Antibody Fv mutations against the tail fiber assembly protein of Morganella morganii

Target sequence: MTIINGVLTHNHHVKAEREKQRLLSEAKNKITVLQYAVDLGIATEDELAQLDKWKEYVVMKNRTIA

Starting Fv, numbered sequentially along each chain (H: heavy, L: light; target residues unprefixed): VH: EVQLQQSGTVLARPGASVKMSCEASGYDFTKAIIHWVKQRPGQGLEWIGAIIPLLDQISYIQKFKGKAKLTAVTSTTSVYMELSSLTNEDSAVYYCTLLGLNQKDIYWGQGTLVTVSA VL: EIVLTQSPVTLSVTPGDSVSLSCRASRDISNYLHWFQQTSHESPRLLIKYATTLESGIPSRFSGSGSGTDFTLSINSVETEDFGMYFCQQTITIRWTFGGGTKLEIK

In silico complex, binder last:
């Protein structure tokens, strides 16, 4: 039977929000390390491109309505 | 006072090799990145590669892999660049430069002139 | 590869004129852009570091502006010693790139 009450819907929202925050936390950690490489003058072009991609990901993920 | 003292002018024949030096004084060598830059007469500046002595890490642009070899000697705070199989295209001034790992300190050597002629 | 495009290629002026030289990056390089002067047969001389910071010993008639992709070197009242080549350089990555240069020459 499909559950149509707010309890099941609420549980899906809670799990989705926790996963979103975990992914955002991981992305922010990657951004931090890549930014250090830039700040130290040792970033490769691939690392700089990754930094751009992770920043874009964080902005887009933070704007997404679950 | 930070100084990058480069070795003197080289006159070489095609097919030979040259090894030039860059001695860094007045700076913590363990916090330096030493870059090498080529400038042919009347032309712009071309990045060759860099060495990070602390990490024992070396990078080259593709066209200089196999042509240039960078080494560092921490005890004398010196970096060396060897160019092999010289041709007329290698006639240029070669600069060593220092970028501090904090990206605030930028210094240039006086350059080493290499002339390759038959 | 981060391409730096300088314009104009040549700029002919009379001493006393004020001028601006442009450097445009193919991607955002924040403020990791430096300006060098090179007069005949000498090593490059650092003028401006990190887009806007005047290097010690450089006359105050030199200034830099911009960030991201568009950068400008300004010379207020050009003096005869200022004629020569001007290059921009980026250091946001370990592999540096340089602009093709602007030649500042006497009119």

All structures and outcomes here were computed from predicted models of the binding interface, not measured.

Trial 1. L:R27W (CDR-L1) with L:I94V (CDR-L3) was predicted to impair binding severely. L:Arg27 had formed a salt bridge with Asp52 and packed against Leu48, while L:Ile94 had rested on Ile42 and shared a backbone hydrogen bond with Ala43. Tryptophan lacks the charge and valine has less reach, so either might have contributed. No reliable complex emerged, and the baseline remained the starting design.

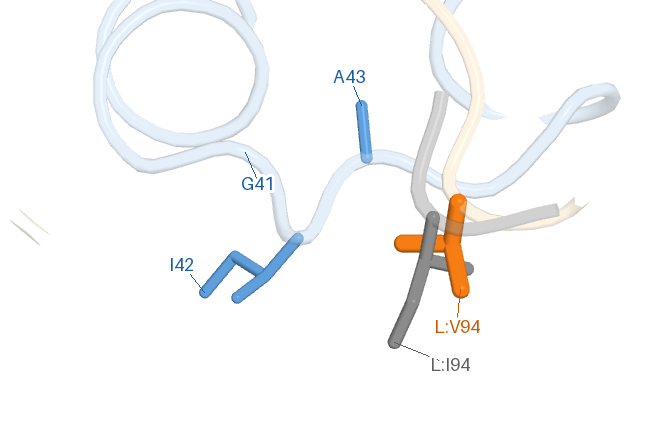
L:I94V near Gly41, Ile42 and Ala43, overlaid on the baseline pose, with the old side chain gray, the new one orange and target residues blue. Throughout, dashed lines are the polar contacts of just the one model drawn; the text follows the consensus of the predictions, so the two can differ.

Trial 2. With H:I52V and H:Q57R (CDR-H2) plus H:K104S (CDR-H3), computed binding fell sharply. Only H:Ile52 had made a steady contact, against Ile42. The variant could not be placed confidently, and losing one methyl group there hardly explained so large a drop.

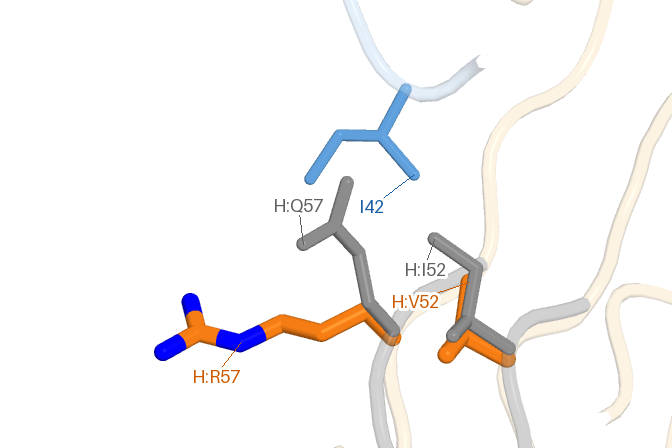
H:I52V and H:Q57R near Ile42, overlaid on the baseline pose.

Trial 3. H:I52E, H:L99S (CDR-H3) and L:I92K (CDR-L3) together ranked far worse, with no dependable binding mode. H:Ile52 had covered Ile42, L:Ile92 had covered Val38 and Leu48, and H:Leu99 had grazed Gly41. Charges are costly to bury against hydrophobic side chains, which probably counted against the glutamate and lysine.

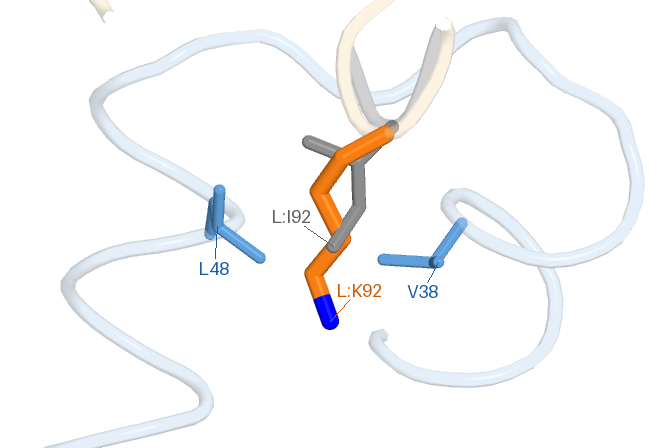
L:I92K near Val38 and Leu48, overlaid on the baseline pose.

Trial 4. H:I52V, L:Y32R (CDR-L1) and L:I92V left computed binding about level and were not kept. L:Tyr32 had packed on Val38 and hydrogen-bonded to Asp39; arginine formed a salt bridge with Asp39 and hydrogen-bonded to both backbones. H:Val52 still reached Ile42, but L:Val92 held only Leu48, and H:Gln103 lost its Val38 hydrogen bond and Gly41 packing. Gains and losses may have cancelled.

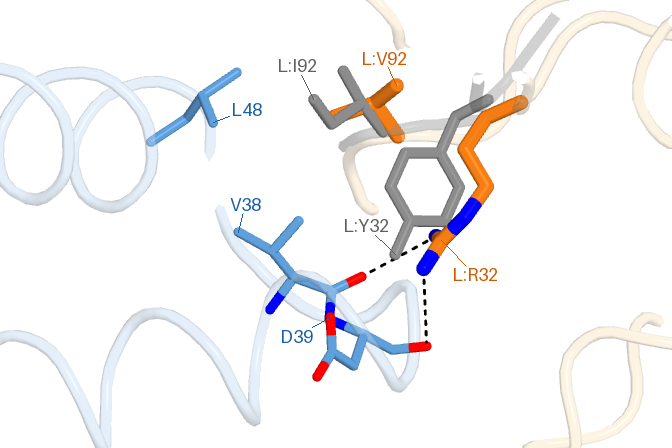
L:Y32R and L:I92V with Val38, Asp39 and Leu48.

Trial 5. The variant carrying H:L99V and H:L101I (both CDR-H3) with L:I94L was expected to be a much weaker binder. Its position on the target was unresolved. The original residues had brushed Gly41, packed on Leu40 and packed on Ile42, respectively. All three replacements were hydrophobic but branched differently, suggesting that shape mattered at one or more of these sites.

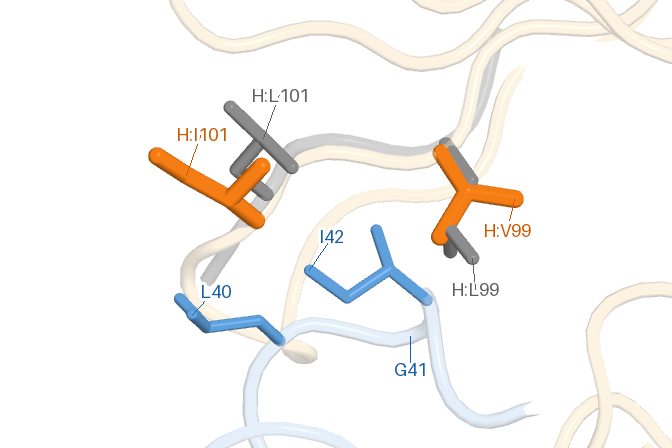
H:L101I and H:L99V near Leu40, Gly41 and Ile42, overlaid on the baseline pose.

Trial 6. H:Q103N (CDR-H3), L:Y32I and L:I92V ranked about the same as the baseline, which stayed in place. The shorter H:Asn103 gave up glutamine's hydrogen bond to the Val38 backbone and its packing on Leu40 and Gly41. L:Ile32 lost the Asp39 hydrogen bond and only skimmed Val38, while L:Val92 retained just Leu48. These contacts were apparently dispensable, though why their loss cost so little was unclear.

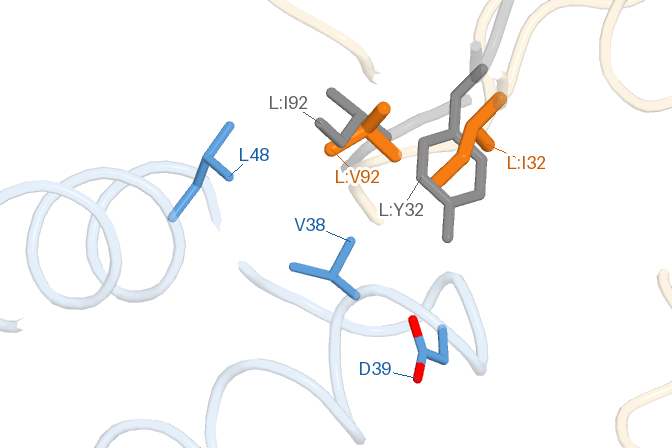
L:I92V and L:Y32I with Val38, Asp39 and Leu48.

Trial 7. H:P53I (CDR-H2) with H:L101F was predicted to improve binding, and both entered the baseline. Phenylalanine packed on Leu40 as leucine had, perhaps covering it better with its broad nonpolar ring. Neither residue at H:53 contacted the target steadily, but replacing proline could have altered the loop, so the credit could not be divided.

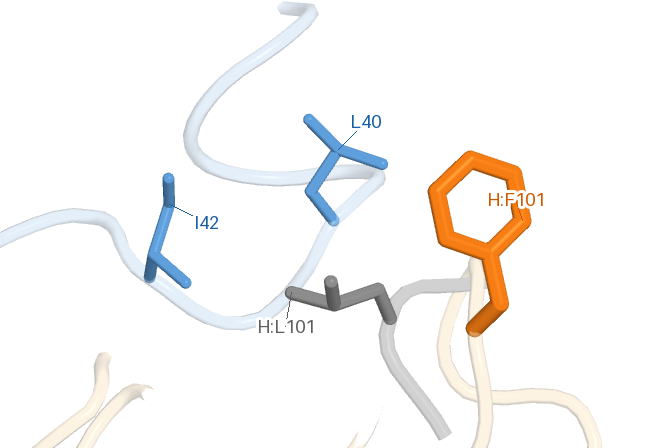
H:L101F with Leu40 and Ile42.

Trial 8. Computed binding went down steeply with H:F101Y, H:Q103R and L:I92M. Tyrosine still packed on Leu40, and methionine touched Val38 as well as Leu48. H:Arg103 lay against Asp39 and Leu40 in place of glutamine's Val38 hydrogen bond and Gly41 packing, and L:Thr93 lost contact with Thr44. Since trial 6 had tolerated losing the glutamine's contacts, added bulk or polarity beside Leu40 seemed a likelier cause.

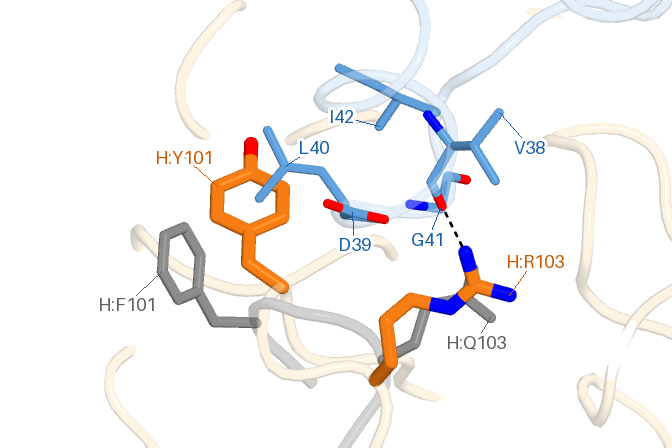
H:Q103R and H:F101Y with Val38, Asp39, Leu40, Gly41 and Ile42.

Trial 9. H:L55I (CDR-H2), H:N102G (CDR-H3) and L:I92T ranked worse. Contacts scarcely changed: H:55 still had no steady partner, H:102 only brushed Asp39 and Leu40, and L:92 remained on Leu48. Threonine's hydroxyl may have suited that leucine poorly, but the contacts alone did not account for the decline.

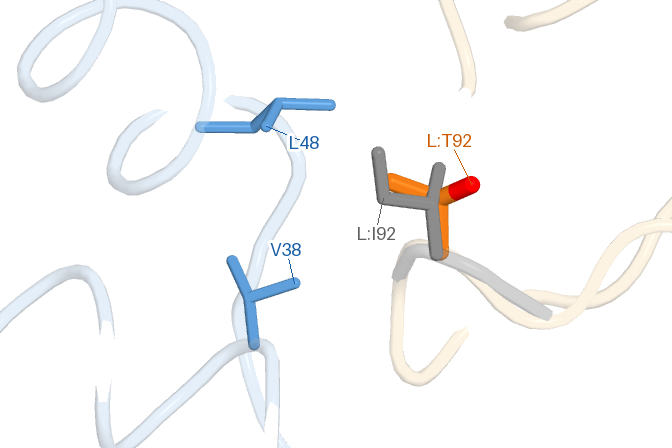
L:I92T with Val38 and Leu48.

Trial 10. L:R27V with L:I94N was expected to give a far weaker binder, and no trustworthy pose was found. Valine could not replace the salt bridge to Asp52, and asparagine put a polar amide where isoleucine had met Ile42. The same two positions had changed in trial 1, so their effects remained entangled.

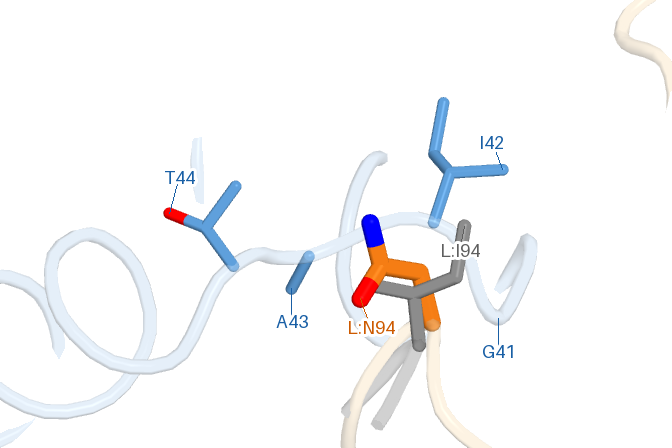
L:I94N with Gly41, Ile42, Ala43 and Thr44.

Trial 11. H:Q57R and H:N102G made little difference to predicted binding, and neither was retained. H:Arg57 gained a hydrogen bond to the Ile42 backbone. H:Gly102 turned a glancing contact into a backbone hydrogen bond with Leu40, possibly through glycine's conformational freedom. The new bonds may only have repaid the cost of displacing water. With H:I52V and H:Q57R each tolerated in other settings, suspicion for trial 2 shifted toward H:K104S or the combination.

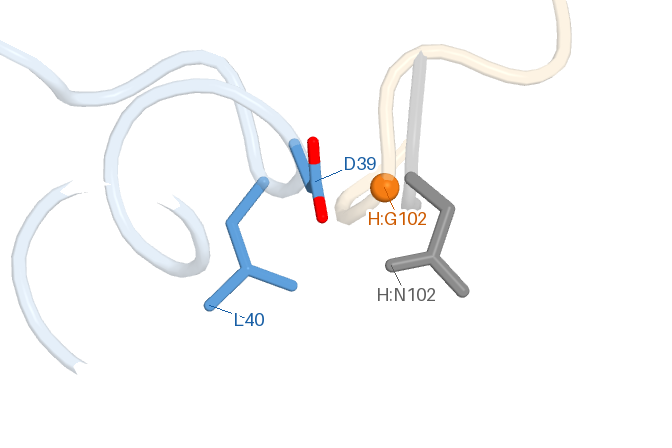
H:N102G with Asp39 and Leu40.

Trial 12. For H:L99F with L:R27D, computed binding dropped heavily and the pose was uncertain. Aspartate put a negative charge where arginine had paired with Asp52, inviting repulsion. H:Leu99 had made only faint contact with Gly41, yet serine, valine and phenylalanine there had all accompanied large losses. It might have supported CDR-H3, although it was never changed alone.

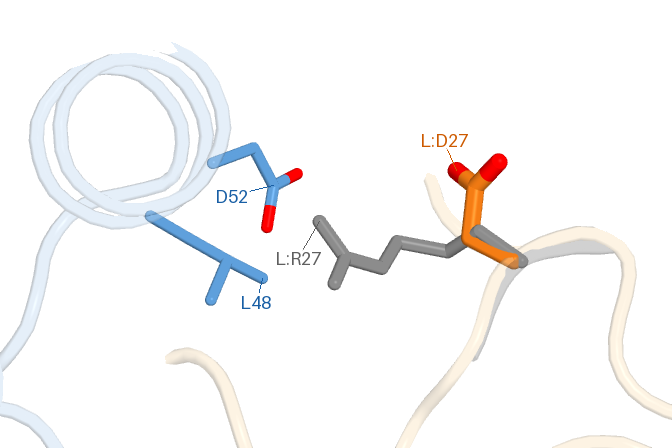
L:R27D near Leu48 and Asp52, overlaid on the baseline pose.

Trial 13. L:R27H, L:I94N and L:R95K (CDR-L3) ranked much worse, without a credible complex. Histidine, shorter and mostly neutral, was probably a poor substitute opposite Asp52, and asparagine again removed a hydrophobic partner for Ile42. Lysine kept the charge of L:Arg95, which had only grazed Glu45, making it the less likely cause.

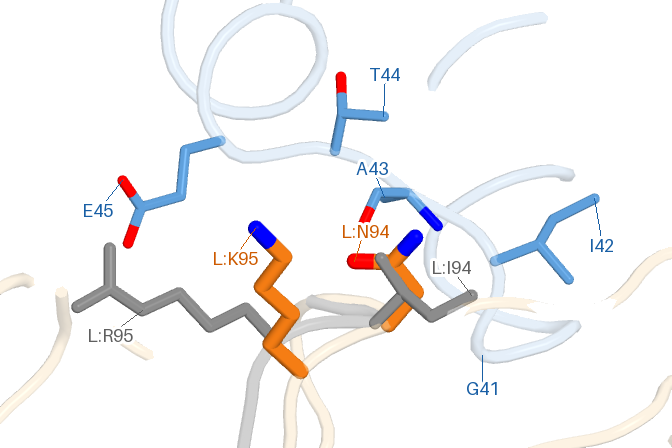
L:I94N and L:R95K with Gly41, Ile42, Ala43, Thr44 and Glu45.

Trial 14. H:F101M, H:N102G and L:T93V (CDR-L3) were predicted to improve binding and became part of the baseline. Flexible methionine kept the packing on Leu40, and glycine again bonded to that residue's backbone. Valine, shaped like threonine but nonpolar, added Ala43 to the existing contacts with Thr44, Glu45 and Leu48. Glycine had brought no net gain in trials 9 or 11, so the other mutations or their combination plausibly mattered.

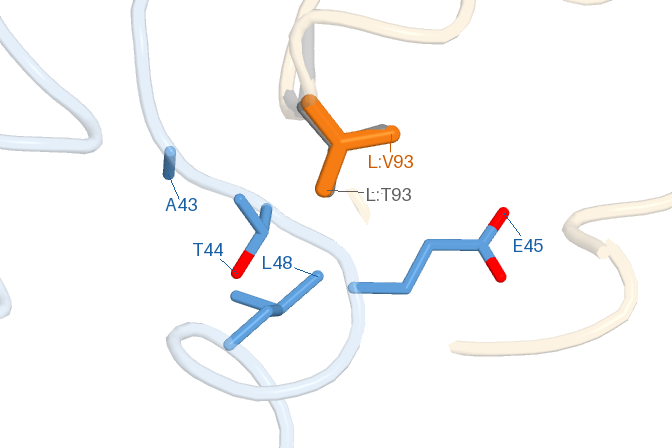
L:T93V with Ala43, Thr44, Glu45 and Leu48.

Trial 15. With H:T30L (CDR-H1), H:Q57R and L:T91S (CDR-L3), computed binding was essentially unchanged, and the baseline stood. H:30 and L:91 had no steady contacts before or after. H:Arg57 merely brushed Ile42 this time, and L:Ile92 slipped off Val38. These peripheral changes appeared to offer the target little.

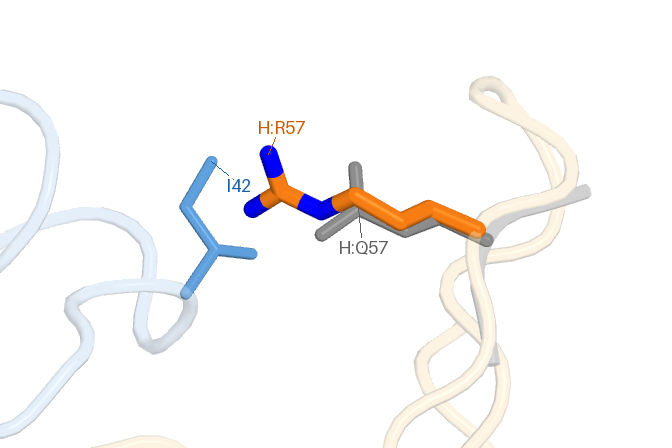
H:Q57R with Ile42.

The best design came from trial 14 and carried H:P53I, H:L101M, H:N102G and L:T93V. It ranked far better than the start, with moderate confidence in its predicted interface.

Final sequence: VH: EVQLQQSGTVLARPGASVKMSCEASGYDFTKAIIHWVKQRPGQGLEWIGAIIILLDQISYIQKFKGKAKLTAVTSTTSVYMELSSLTNEDSAVYYCTLLGMGQKDIYWGQGTLVTVSA VL: EIVLTQSPVTLSVTPGDSVSLSCRASRDISNYLHWFQQTSHESPRLLIKYATTLESGIPSRFSGSGSGTDFTLSINSVETEDFGMYFCQQTIVIRWTFGGGTKLEIK

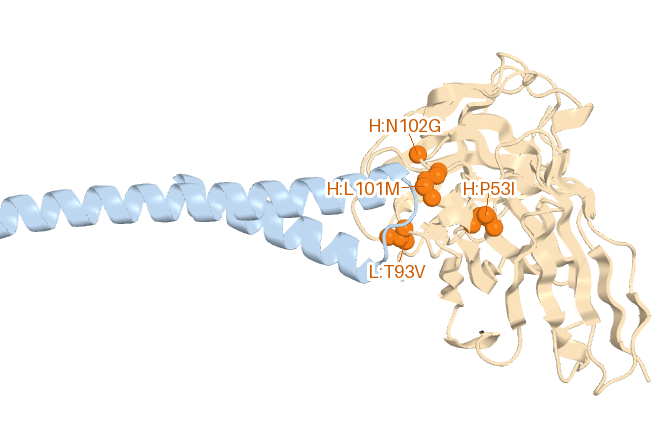
The whole final complex, with the target pale blue, the binder pale orange and side chains differing from the start as orange spheres.

The predictions favored nonpolar coverage of the target's Gly41–Thr44 loop and its flanking helices. Ile42 was held by H:Ile33, H:Ile52 and L:Ile94, Leu40 by methionine or phenylalanine at H:101, and Leu48 by L:Ile92 and L:Val93. Polar anchors surrounded this core: L:Arg27 paired with Asp52, L:Glu1 bonded through its backbone to Glu45, and L:Ile94 and H:Gly102 made backbone bonds with Ala43 and Leu40. L:Tyr32 and H:Gln103, at Val38 and Asp39, tolerated some substitution, while extra polar contacts alone brought no clear gain.

The predictions argued against charged or polar side chains at H:52, H:101, L:92 and L:94. They also favored keeping L:Arg27, L:Ile94 and H:Leu99, since every variant replacing any of them ranked far worse, although always alongside other mutations.